# Designing a nanobody against a Providencia HEAT repeat protein

A phenylalanine at the very end of the chain marks this largely helical site on a HEAT repeat domain-containing protein from Providencia. The binder is a nanobody, numbered sequentially rather than by an antibody scheme. Every structure and binding outcome here is computed, and none is measured.

Target sequence: MENNIILTLIELTNRSNDDVKIAAITALGDYKATVEQQAAISRLLALCKDPNRDVAISAIRSLSKLSEFF

Starting nanobody: QVQLVESGGGLVQAGGSLRLSCAVSGRTSSVKAVGWFRQAPGKEREFVATIFLRIGLPLYADSVKGRFTISRDTAKNMVFLQMNSLKIEDTALYYCAVDLRARVFGYDDENAYDYWGQGTQVTVSS

Structure prediction before any mutation:
Amino acid sequence: MENNIILTLIELTNRSNDDVKIAAITALGDYKATVEQQAAISRLLALCKDPNRDVAISAIRSLSKLSEFF
Amino acid sequence: QVQLVESGGGLVQAGGSLRLSCAVSGRTSSVKAVGWFRQAPGKEREFVATIFLRIGLPLYADSVKGRFTISRDTAKNMVFLQMNSLKIEDTALYYCAVDLRARVFGYDDENAYDYWGQGTQVTVSS
């Protein structure tokens, strides 16, 4: 169940609209189950280097929230 | 205290494979990640790979991605580095190291690792 939500959110981080990307990144950080999806964590780490500052900041914040579950 | 013992190093021809082992003992429940670093003569120690033990997340240096695979056997407190398609440039002393704090942002920084092994030599010949 939660795996489908996490996979959908990962796909949404690939959209061209930065507001959609940021919403998906933020949502990934709010689901504890995200840490069980290696693809999600790898995507968030890549997004920390996004050329858009707001995307990068949101990825950093989401990974910080998730890091307590590592 | 945590103790680390590397094994599996040796001499291998370019294009060959080796598997390194890191046996972790002591207060193993405190260990959050195990990484591999390497140091060639006259060079700084560089990051190779790490694995976050609880979630099984592997992360790699770009120079080894696709050729090296890090894995874990939690029942045996072992971490492995499978090294395929070895190059002369992979020649180095390979160290395993443990991170007690799961530093996701500093995973490639040697200063994030709290305990280190003695190293195992890998020599790749032409």

At the start, the binder's CDR2 loop meets the target's Val35, Gln38, Ile41, Leu45, Phe69 and Phe70, while CDR3 meets Leu45, Ile60, Leu63 and Phe70. Each design edits the incumbent, the best binder so far, and is compared with it.

## 1. Val104Ile

Q: What is the call on Val104Ile: keep, cut or indifferent?

A: Keep; predicted binding improves. This CDR3 side chain rests against the target's Leu45 and Phe70 both before and after. Isoleucine's extra carbon probably fills that hydrophobic space more snugly.

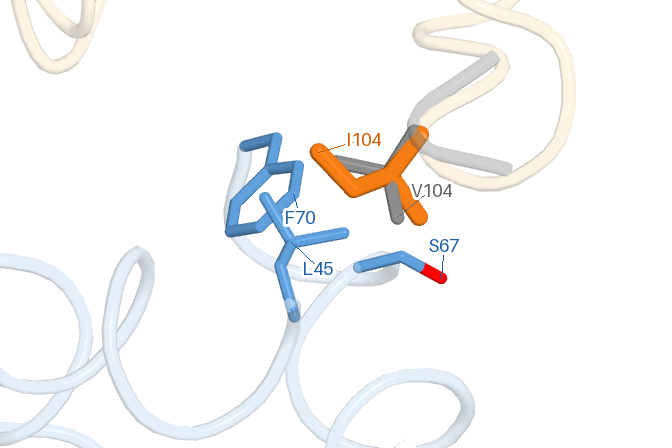
Val104Ile beside the target's Leu45, Ser67 and Phe70, with the old side chain gray, the new one orange and target residues blue. Here and below, any dashes link polar atoms that lie close in one sampled model; some don't hold up in repeat predictions, and the text doesn't count them.

## 2. Leu57Ser

Q: Does Leu57Ser increase binding, decrease it or leave it unchanged?

A: Predicted binding decreases sharply, so the incumbent stays. Leucine in CDR2 lies against the target's Gln38 and Ile41, whereas the serine design has no reliable pose. A small polar side chain likely leaves this patch uncovered.

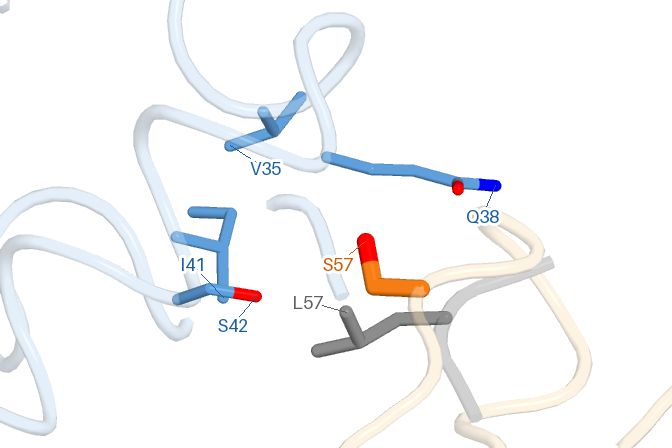
Leu57Ser near the target's Val35, Gln38, Ile41 and Ser42.

## 3. Ile55Asp and Phe105Met

Q: Do Ile55Asp and Phe105Met make a stronger binder or a weaker one?

A: A much weaker one by prediction, so both are dropped. In the incumbent, Ile55 touches the target's Val35 and Phe70, and Phe105 covers its Ile60, Leu63 and Ser64. The new design cannot be placed confidently. A charge among hydrophobic neighbours may be costly, but the edits cannot be judged separately.

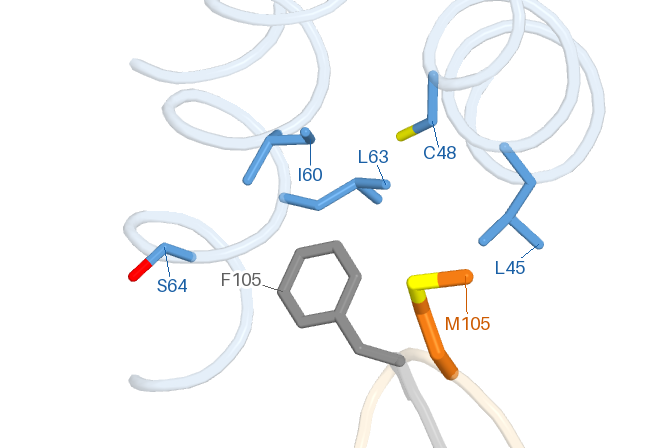
Phe105Met near the target's Ile60, Leu63 and Ser64.

## 4. Leu57Phe and Phe105Leu

Q: On a budget that covers only improvements, does Leu57Phe with Phe105Leu qualify?

A: It qualifies; predicted binding goes up, and both carry forward. Phe57 keeps the target's Gln38 and Ile41 and also reaches its Leu45. The smaller Leu105 retains only the target's Leu63, and the binder's Ile55 leaves target Val35. The ring's wider coverage may outweigh these losses, though neither edit is isolated.

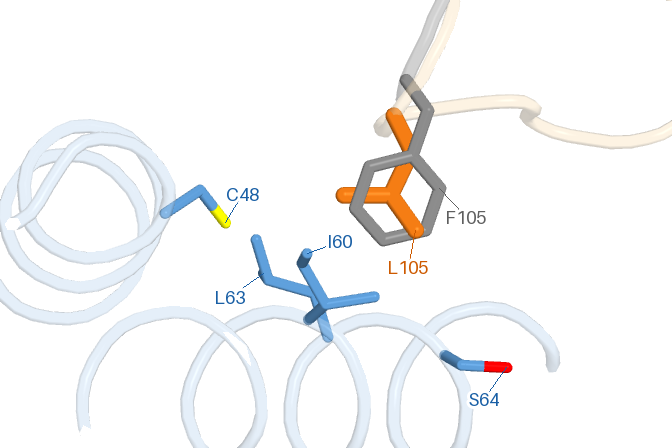
Phe105Leu near the target's Ile60, Leu63 and Ser64.

## 5. Ile55Asp and Gly56Val

Q: Would Ile55Asp and Gly56Val be worth keeping?

A: No, predicted binding declines steeply. Both original CDR2 residues make backbone hydrogen bonds to the target's Gln38, and Ile55 also leans on its Phe70. No dependable pose remains. Aspartate may suit the ring poorly, or valine may disallow a backbone shape open to glycine.

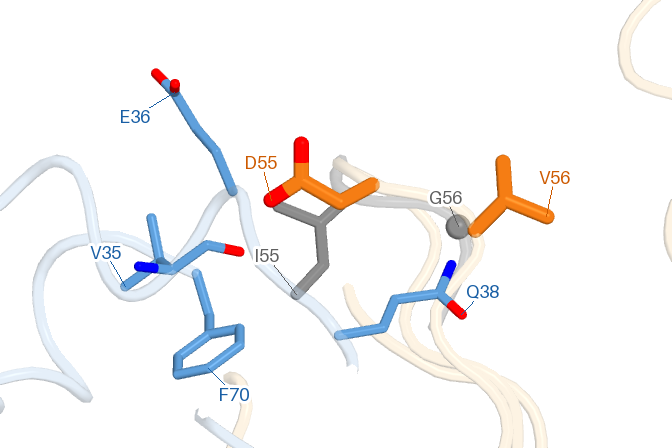
Ile55Asp and Gly56Val near the target's Val35, Glu36, Gln38 and Phe70.

## 6. Pro58Arg

Q: How does Pro58Arg affect the favourability of binding?

A: It goes up in the prediction, and Arg58 joins the incumbent. Proline only grazes the target's Gln38, and arginine makes no lasting contact. The neighbouring Phe57, however, now reaches the target's Ser42. Removing the rigid proline may let CDR2 settle better.

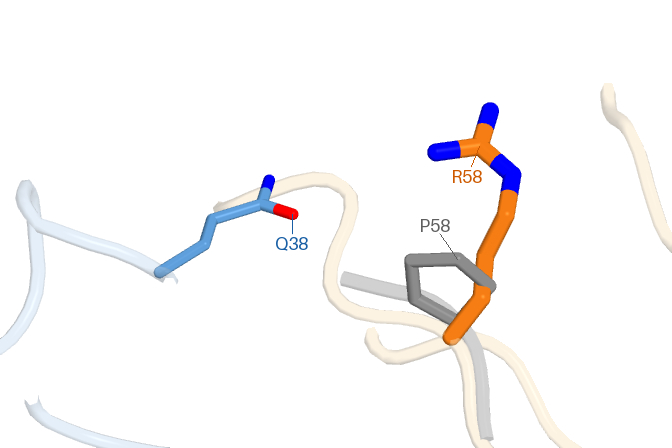
Pro58Arg near the target's Gln38.

## 7. Ile104His and Tyr107Phe

Q: Keep, cut or indifferent on Ile104His with Tyr107Phe?

A: Cut; predicted binding worsens greatly. Ile104 sits against the target's Leu45 and Phe70, while Tyr107 just brushes its Leu45. The edited pose is uncertain. A polar ring may fit badly in isoleucine's space, but losing the tyrosine hydroxyl could also matter.

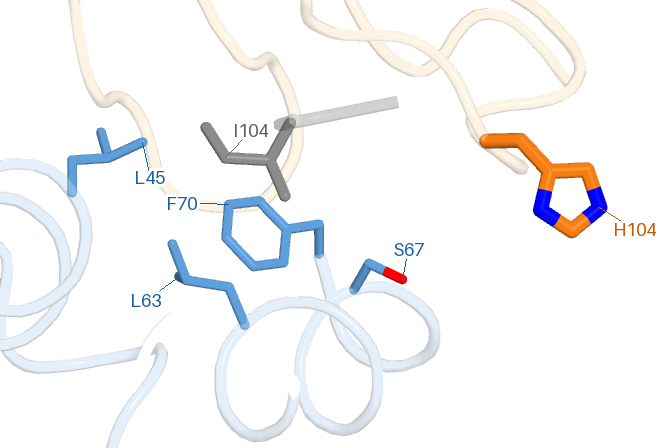
Ile104His, overlaid on the earlier design's pose, near the target's Leu45, Leu63 and Phe70.

## 8. Asn111Glu

Q: Is binding increased, decreased or unchanged by Asn111Glu?

A: Essentially unchanged by prediction, so Asn111 stays. Neither side chain at this CDR3 position holds a target contact, which may be why the charge is tolerated. The binder's Tyr107 settles against target Leu45 without evident benefit.

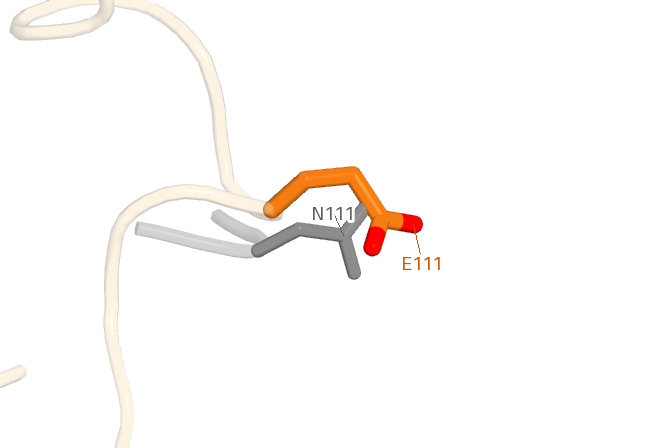
Asn111Glu, with no target residue close enough to draw.

## 9. Ile55Val

Q: Is the Ile55Val design stronger or weaker than the incumbent?

A: It is predicted to be weaker and is set aside. Isoleucine contacts the target's Phe70 and hydrogen-bonds through its backbone to Gln38. Valine merely skims the target's Val35, Glu36 and Phe70, and the binder's Phe57 loses target Ser42. The shorter side chain seems to seat the loop less well.

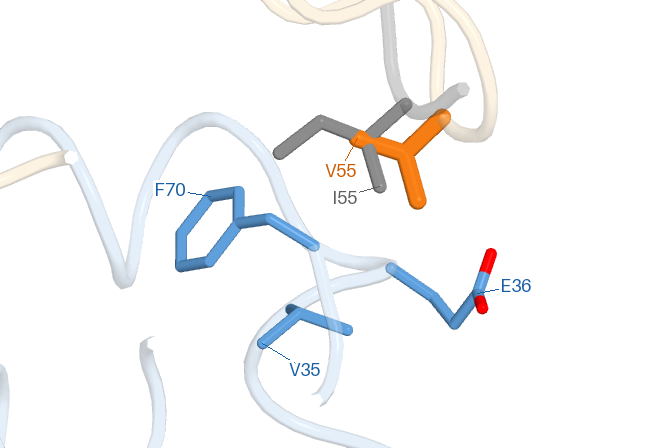
Ile55Val near the target's Val35, Glu36 and Phe70.

## 10. Val34Thr

Q: If only gains in binding count, does Val34Thr qualify?

A: It doesn't; predicted binding is about flat, and Val34 remains. Neither valine nor the similarly shaped threonine engages the target from this CDR1 position. The binder's Phe57 loses target Ser42 at no apparent cost, so that contact alone seems minor.

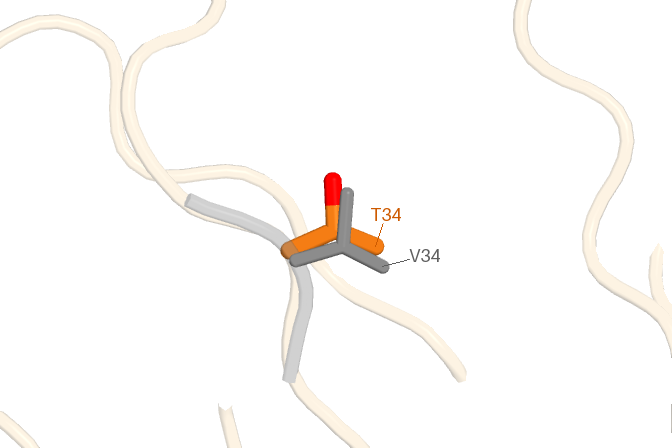
Val34Thr, with no target residue within drawing range.

## 11. Leu59Met

Q: Is Leu59Met worth adopting?

A: No, predicted binding falls a long way. Leucine in CDR2 presses on the target's Leu45, while methionine only brushes it and Ser42. The binder's Phe52 loses target Phe70, and its Arg54 loses a salt bridge to target Glu36. New contacts from the binder's Ile55 to target Val35 and Tyr107 to target Leu45 do not compensate. Branched leucine may brace the loop better than flexible methionine.

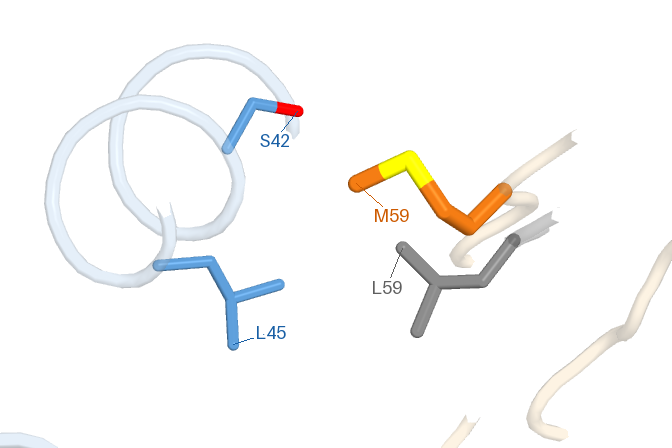
Leu59Met near the target's Ser42 and Leu45.

## 12. Ile104Tyr

Q: What does Ile104Tyr do to the favourability of binding?

A: It drops heavily in the prediction, so Ile104 stays. Isoleucine nestles against the target's Leu45 and Phe70, but tyrosine yields no trustworthy pose. Together with the valine and histidine designs, this suggests room for a branched aliphatic side chain but not a polar ring.

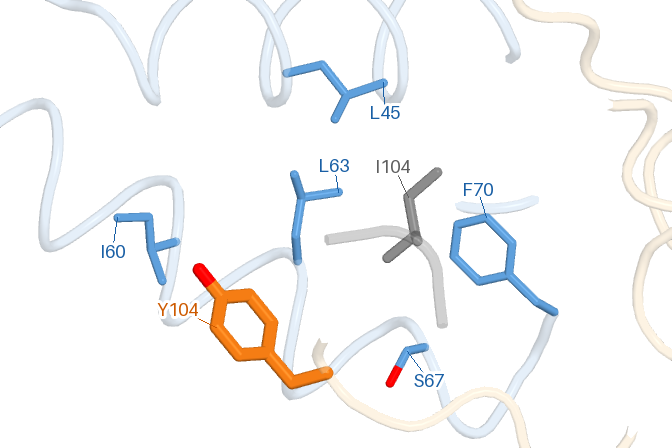
Ile104Tyr, overlaid on the earlier design's pose, near the target's Leu45, Leu63 and Phe70.

## 13. Ile55Tyr and Phe57Ser

Q: What is the call on Ile55Tyr with Phe57Ser?

A: Cut; predicted binding is far worse. Tyr55 trades the target's Phe70 and Gln38 for Val35 and Glu36. Ser57 gives up phenylalanine's packing on the target's Gln38, Ile41, Ser42 and Leu45, only grazing Val35 and Gln38.

The binder's Arg54 loses its salt bridge and approaches the like-charged target Lys32. The backbone bond from binder Gly56 to target Gln38 gives way to one from Arg58, and binder Leu105 gains target Ser64. CDR2 appears to shift, and either edit could be responsible.

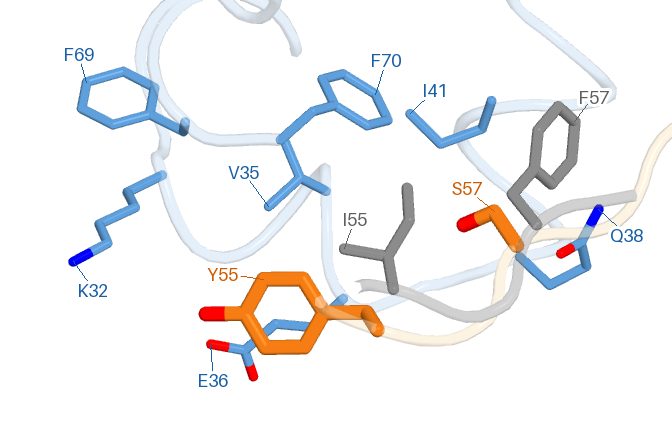
Ile55Tyr and Phe57Ser near the target's Val35, Glu36, Gln38, Ile41 and Phe70.

## 14. Gly106Asn and Asp109Ser

Q: Do Gly106Asn and Asp109Ser raise binding, lower it or leave it unchanged?

A: They raise predicted binding, and both are kept. Neither CDR3 position has a persistent target contact before or after, although the binder's Ile55 regains target Val35. The contacts do little to explain the gain or assign it to one edit.

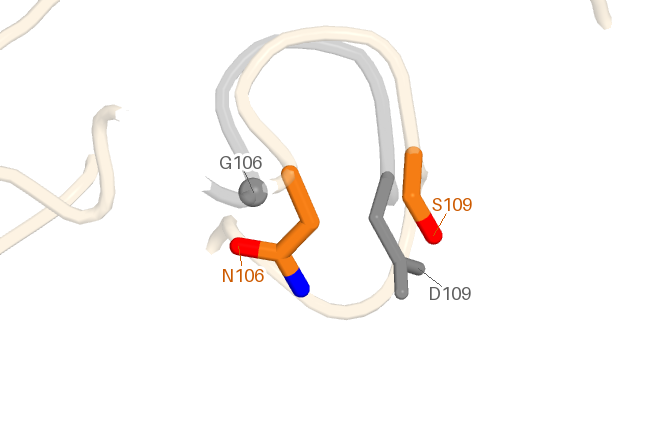
Gly106Asn and Asp109Ser, with no target residue near enough to show.

## 15. Phe52Leu and Leu105Thr

Q: Is the design with Phe52Leu and Leu105Thr stronger or weaker?

A: Far weaker by prediction, so neither is retained. Phe52 in CDR2 meets the target's Phe70, and Leu105 contacts its Ile60 and Leu63. The new design finds no convincing pose. Losing ring-to-ring contact, putting a short polar residue on a hydrophobic patch, or both could explain it.

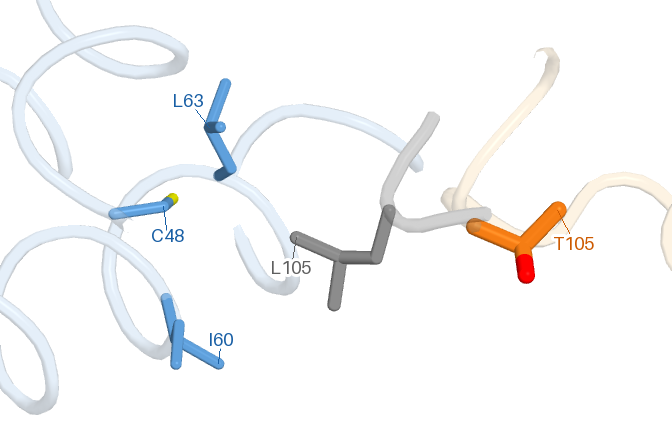
Leu105Thr, overlaid on the earlier design's pose, near the target's Cys48, Ile60 and Leu63.

## 16. Tyr107Lys

Q: With a budget only for better binders, does Tyr107Lys qualify?

A: It doesn't; predicted binding goes down sharply, and Tyr107 stays. Tyrosine lightly touches the target's Leu45, and lysine makes no stable contact. The binder's Ile104 also loses target Leu63, and Leu105 loses target Ile60. Tyrosine may therefore support the shape of CDR3.

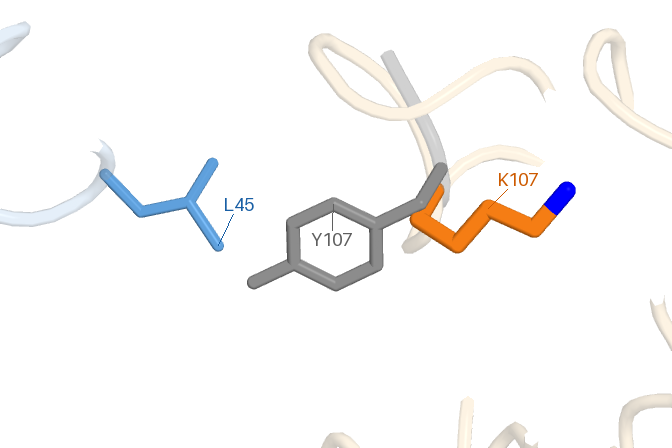
Tyr107Lys near the target's Leu45.

## What the target wants

Design 14 is the overall best, carrying Val104Ile, Leu57Phe, Phe105Leu, Pro58Arg, Gly106Asn and Asp109Ser. It is predicted to bind far better than the start, with a confidently modelled interface.

Final nanobody: QVQLVESGGGLVQAGGSLRLSCAVSGRTSSVKAVGWFRQAPGKEREFVATIFLRIGFRLYADSVKGRFTISRDTAKNMVFLQMNSLKIEDTALYYCAVDLRARILNYDSENAYDYWGQGTQVTVSS

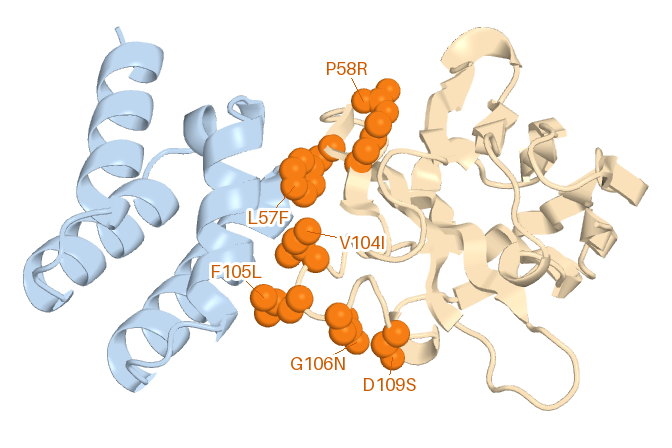
The final complex, with the target pale blue, the binder pale orange and side chains that differ from the start as orange spheres.

The predictions favor close hydrophobic packing. The binder's Phe52, Arg54, Ile55, Ala102 and Ile104 surround the target's Phe70, and isoleucine does best among the residues tried at 55 and 104. Along the helices, they favor a large hydrophobe at binder position 57 and leucine at 59, both reaching target Leu45, with Leu105 against target Ile60 and Leu63.

Polar contacts complete the modelled fit. The binder's Arg54 pairs with target Glu36 and hydrogen-bonds to the backbone of target Phe69 and Phe70, while the backbones of binder Ile55 and Gly56 bond to target Gln38.

The predictions argue against serine at binder position 57, valine at 55, methionine at 59, tyrosine at 104 and lysine at 107. Aspartate or tyrosine at 55, valine at 56, histidine at 104 and threonine at 105 are also suspect, though each is tested only alongside another edit.